Side-chain replacements in a minibinder for an archaeal cupin

The target was the Cupin type-2 domain-containing protein of Haloarcula argentinensis.

Target sequence: MSDPLIRRTEDIEYDPVDAADGLEKGVLIGEENGGGNLAIRRFTFAPGGNVPKHTNEIEHEQYVLAGQYTVGIEGDEYDVEAGDSLHIPAGAVHWYRNDGDEPGAFLCAVPTGDDEITLQG

Starting binder sequence: SREEEIARLRAEMERLVDAYKEAVRRNGARNTPEVDRAFERAYAARRRYYEKAGIKPLPFDFLYG

All structures and binding effects were predicted by computation, not measured.

Design 1. Gly28→Lys, in a loop after the binder's first helix, was predicted to improve binding greatly. Glycine had only grazed target Asp21 and Asn50, whereas the lysine formed a backbone hydrogen bond to Asn50. The binder shifted, and its Val17 left target Leu119. Because the new bond used the backbone, the gain may have reflected a better-placed loop more than the added charge. This design became the parent sequence.

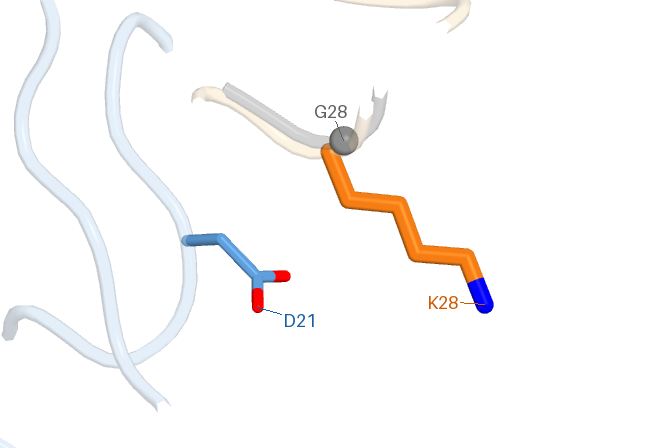
Gly28→Lys near target Asp21, with the old side chain gray, the new one orange and target residues blue. Here and below, any dashes link polar atoms that lie close in one sampled model; some don't hold up in repeat predictions, and the text doesn't count them.

Design 2. The loop replacements Ala29→Gly, Phe60→Trp and Phe62→Tyr were together strongly disfavored by the calculation. Ala29 had packed against target Ala20, Asn50 and Pro52, which glycine, lacking the methyl group, merely brushed. In the binder's tail, Trp60 kept the packing on target Glu74, Pro89 and Ala92 and added a hydrogen bond to Glu74, while position 62 made no lasting contact either way. Looser packing at position 29 was a plausible cause, though it was not tested alone.

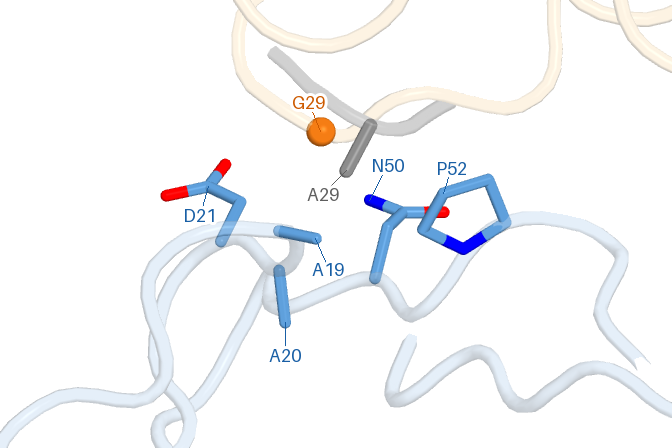
Ala29→Gly beside target Ala20, Asn50 and Pro52.

Design 3. Leu63→Gly was predicted to be neutral. Neither residue at this tail position touched the target consistently, so there was apparently little to lose. The parent sequence was retained.

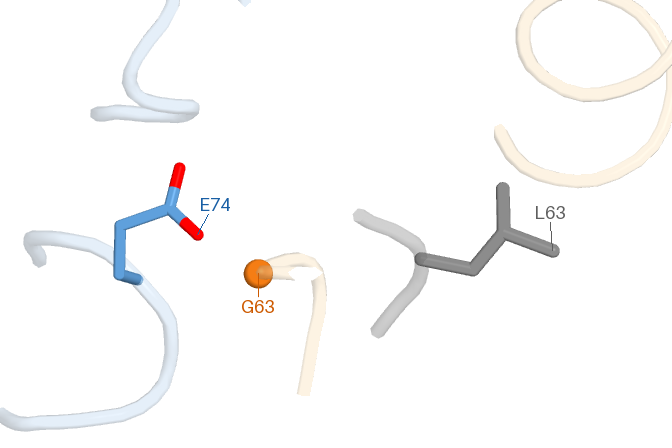
Leu63→Gly and target Glu74, with the old binder laid onto the new pose.

Design 4. Tyr20→Phe, in the first helix, was predicted to impair binding. The tyrosine had hydrogen-bonded to the backbone of target Lys53. Without the hydroxyl, the ring made only glancing contact with Pro52 and Lys53. New tail contacts with target Thr55 and Glu57 did not compensate, suggesting that the hydroxyl served as an anchor.

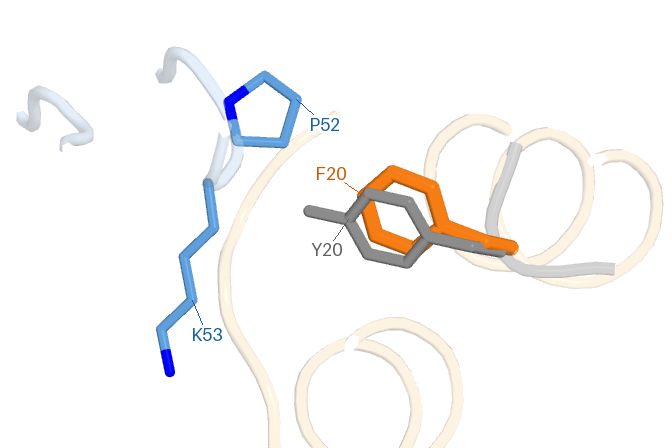
Tyr20→Phe beside target Pro52 and Lys53.

Design 5. Phe39→Arg, Phe60→Met and Tyr64→Trp were computed to be highly unfavorable in combination, and no reliable complex emerged. In the parent sequence, Phe39 of the second helix lay against target Lys53 and Val93, while Phe60 and Tyr64 both touched target Glu74. Arginine may have been ill suited beside a lysine and a nonpolar valine, but its effect could not be separated from the others.

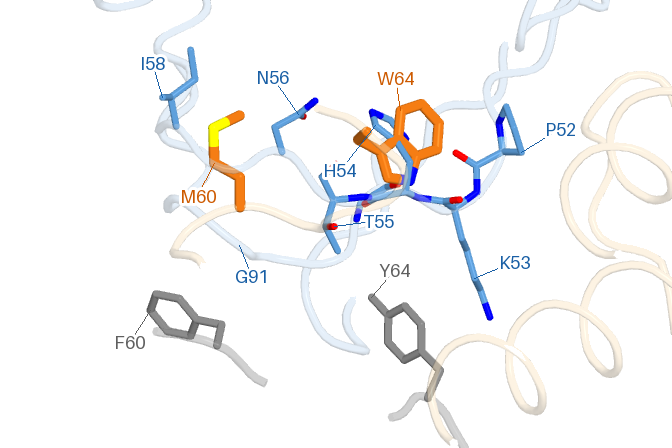
Tyr64→Trp and Phe60→Met laid onto the earlier pose, with target residues including His54, Thr55 and Ile58.

Design 6. Ala29→Ser with Phe39→Ile and Phe60→Trp was predicted to be severely deleterious. The binder could not be placed with confidence, so its new contacts were unknown. All the original residues had packed on the target, and this design added a hydroxyl near target Pro52 while removing the flat ring from Lys53 and Val93. No single replacement could be blamed.

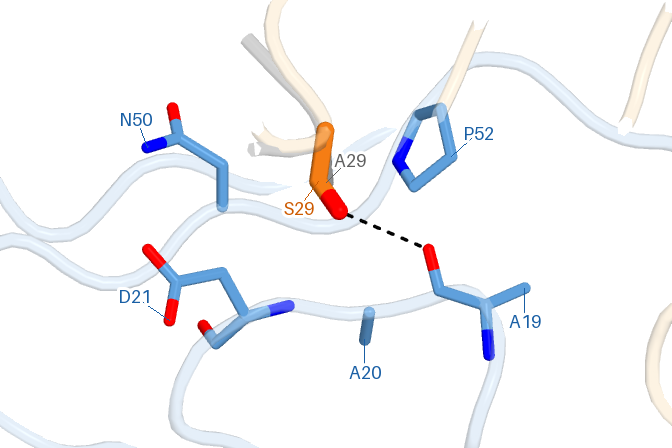
Ala29→Ser near target Ala20, Asn50 and Pro52.

Design 7. Asp36→Glu, in the second helix, was predicted to impair binding sharply. Glutamate preserved the salt bridge to target Lys53 and also packed against that residue, so the contacts did not explain the loss. The pose shifted, perhaps to accommodate the extra methylene group.

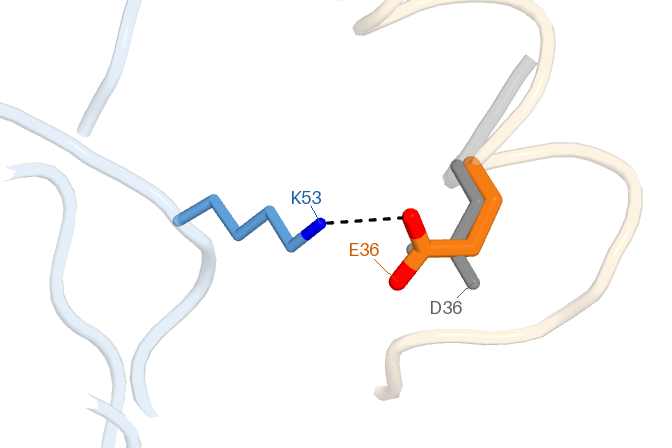
Asp36→Glu opposite target Lys53.

Design 8. For Arg30→Tyr, the computed effect was very unfavorable. This binder loop residue had rested on target Asn50, and with tyrosine the binding mode became uncertain. A rigid ring may have been a poor substitute for the long, flexible, positively charged side chain.

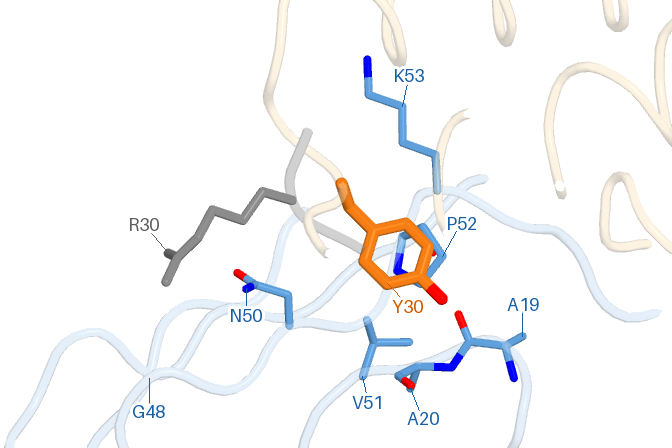
Arg30→Tyr laid onto the earlier pose, near target Asn50, Val51 and Pro52.

Design 9. Tyr64→Met left predicted binding essentially unchanged. The tyrosine had packed on target Glu74, whereas methionine, in a shifted pose, reached target His54. The tail seemed to have traded one contact for another of similar value, and the replacement was not kept.

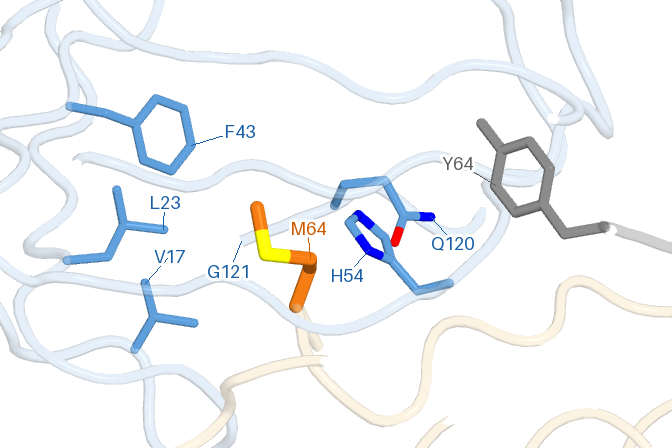
Tyr64→Met with target Val17, Phe43 and His54, the old binder laid onto the new pose.

Design 10. Ala29→Tyr, Phe60→His and Phe62→Leu were jointly disfavored by the calculation. Tyr29 covered target Ala19, Ala20, Asp21 and Pro52, but both it and binder Arg30 lost contact with Asn50. His60 stayed on target Pro89 and Ala92 and exchanged Glu74 for Gly91, while Leu62 remained unengaged. The second helix gained packing on target Leu119, which may not have offset the loosening at Asn50.

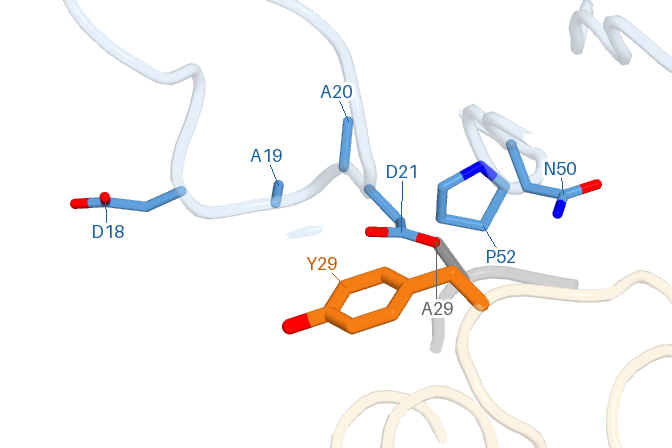
Ala29→Tyr beside target Ala19, Ala20, Asp21 and Pro52.

Design 11. Ala29→Lys alone was predicted to be strongly deleterious. No dependable pose was found. The alanine had occupied a largely nonpolar spot at target Ala20 and Pro52, where a charged group was probably hard to accommodate, even with target Asp21 nearby.

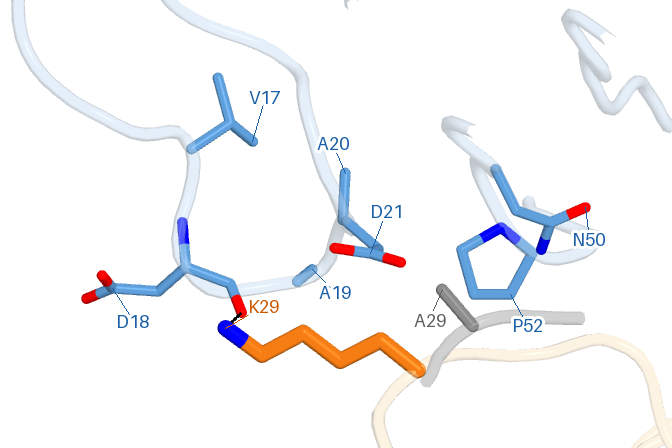
Ala29→Lys near target Ala20, Asp21, Asn50 and Pro52.

Design 12. Asn31→Tyr was computed to be highly unfavorable. In the parent sequence, this loop asparagine lightly touched target Val51, Pro52, Lys53 and Trp95, and in the starting design it had hydrogen-bonded to the Lys53 backbone. The tyrosine variant did not dock convincingly, possibly because the site needed a compact polar group.

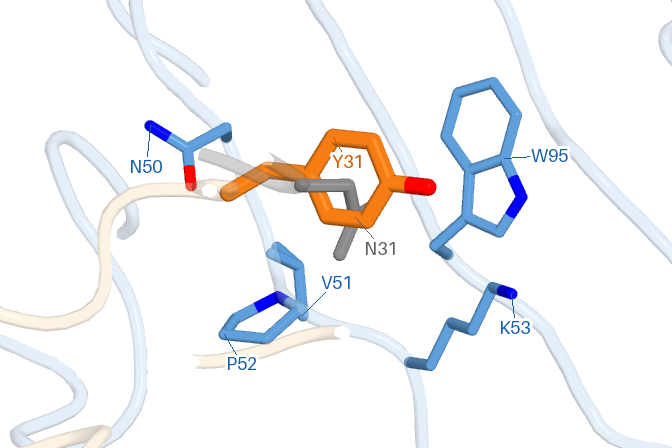
Asn31→Tyr near target Val51, Pro52, Lys53 and Trp95.

Design 13. Combining Ala29→Arg, Arg30→Lys and Phe39→Tyr was predicted to impair binding severely. The binder's position was unresolved after these changes to its packing at target Asn50, Pro52, Lys53 and Val93. The last two replacements were conservative, and design 11 made the charge at position 29 a likely contributor, without clearing the others.

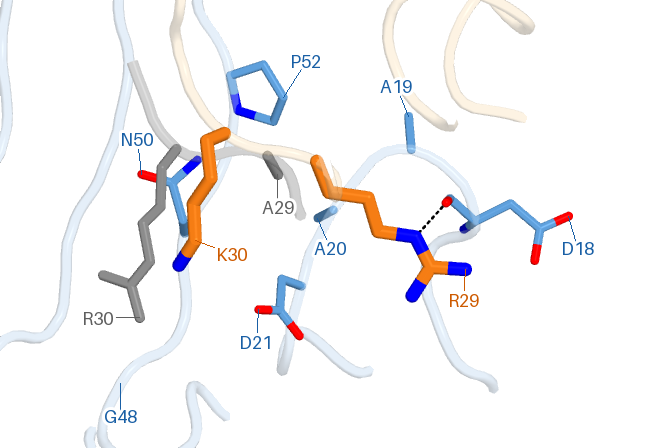
Ala29→Arg and Arg30→Lys near target Ala20, Asp21, Asn50 and Pro52.

Design 14. Lys28→Tyr, Tyr43→Asn and Phe60→His were heavily disfavored by the calculation, which gave no trustworthy arrangement. Lys28 had supplied the backbone bond to target Asn50, and Tyr43, in the second helix, had packed on target Val93. Since His60 had been compatible with docking in design 10, suspicion fell more on the other two replacements, neither tested singly.

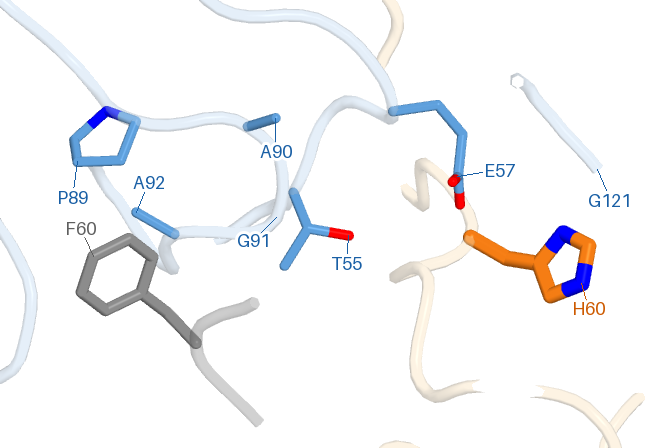
Phe60→His laid onto the earlier pose, near target Glu57, Pro89 and Ala92.

Design 15. Ala29→Asp was predicted to be very deleterious. As with lysine, no well-defined complex formed. A carboxylate would have lain near target Asp21 and the nonpolar Ala20 and Pro52. Charge of either sign thus seemed unsuitable here, and bulk alone was an insufficient explanation, because the Tyr29 design had still docked.

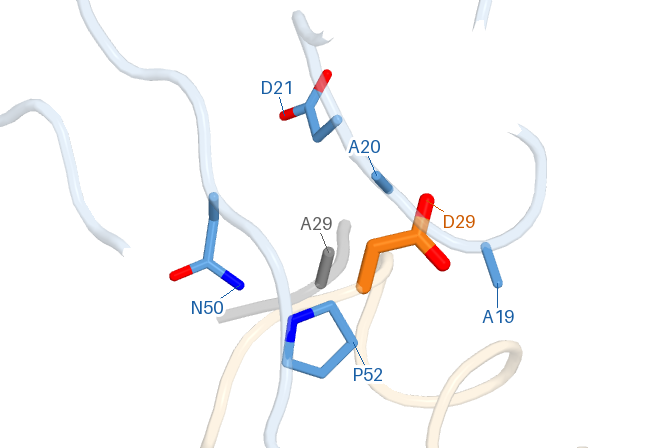
Ala29→Asp near target Ala20, Asp21 and Pro52.

Design 16. The tail replacements Leu58→Pro, Phe60→Glu and Tyr64→Phe were together predicted to improve binding. Glu60 left the patch at target Glu74, Pro89 and Ala92 to form a salt bridge with target Arg41, a hydrogen bond to target His60 and packing on Ile58. Phe64 moved from Glu74 onto target Val17, Val51 and His54, a setting suited to a nonpolar ring. Pro58, like the leucine, only skimmed target Glu57, but binder Pro59 gained backbone hydrogen bonds with target Glu57 and Ile58, so the proline may have helped to shape the tail. Binder Tyr43 lost its packing on Val93. The benefit could not be divided among the replacements, and all were carried into the new parent sequence.

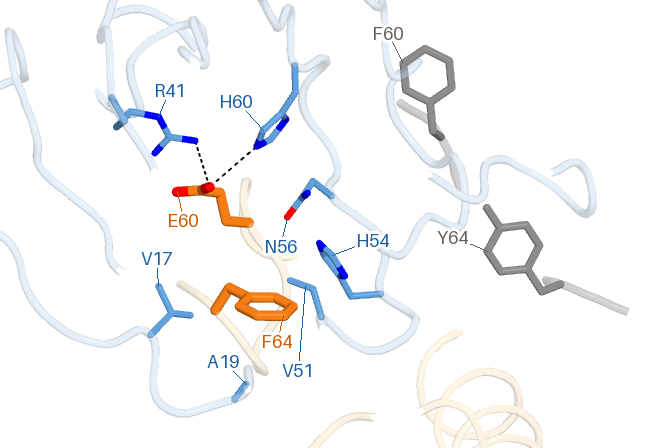
Tyr64→Phe and Phe60→Glu with target Val17, Arg41, Val51, His54 and His60, the old binder laid onto the new pose.

Design 17. Asp36→Ser, Leu63→Gly and Gly65→Gln were computed to be strongly unfavorable as a set. Ser36 hydrogen-bonded to target Lys53 but could not provide the salt bridge. Leu63, dispensable in design 3, had since come to pack on target Ala19, and glycine gave up that contact. Gln65 scarcely reached target Asn56, where glycine had made no stable contact. The binder also shifted and lost hydrogen bonds from Lys28 to target Asn50, Asn31 to Lys53 and Pro59 to Glu57, so the cost was probably spread across the interface.

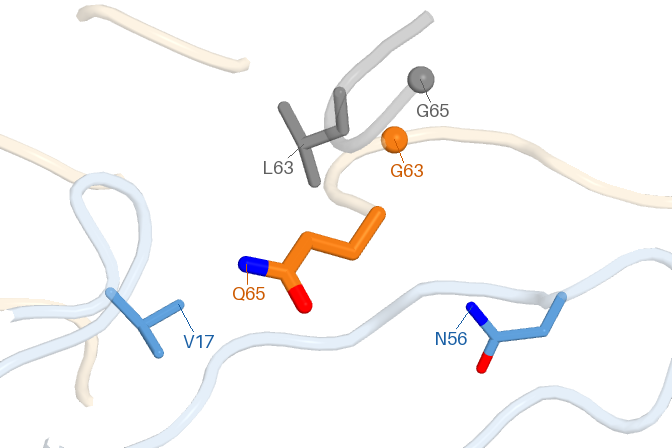
Leu63→Gly and Gly65→Gln with target Val17 and Asn56, the old binder laid onto the new pose.

Design 16 was the best overall, carrying Gly28→Lys, Leu58→Pro, Phe60→Glu and Tyr64→Phe. It had a confidently modelled interface and was predicted to bind far better than the starting design.

Final binder sequence: SREEEIARLRAEMERLVDAYKEAVRRNKARNTPEVDRAFERAYAARRRYYEKAGIKPPPEDFLFG

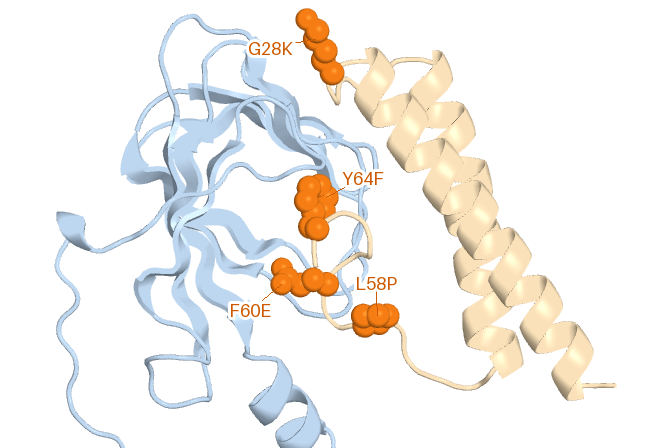
The final complex, with the target pale blue, the binder pale orange and side chains that differ from the start as orange spheres.

The predictions favored a close fit along target Asn50 to Lys53. On the binder, this meant the Tyr20 hydroxyl and the compact Asn31 for the Lys53 backbone, the short acidic Asp36 for its side chain, and Lys28 with its backbone bond to Asn50. The small, nonpolar Ala29 and Val24 covered target Pro52, and Phe39 lay on Lys53 and Val93. Arg30 packed on Asn50 and, in the final complex, formed a salt bridge with target Asp99 despite the nearby like charge of Arg97.

In the tail, the calculations favored Pro58 together with an acid at position 60 for target Arg41 and His60 and a nonpolar ring at position 64 for target Val17, Val51 and His54, with Leu63 resting on Ala19. They disfavored charge at binder position 29, tyrosine at 30 or 31, loss of the hydroxyl at 20 and a longer acid at 36.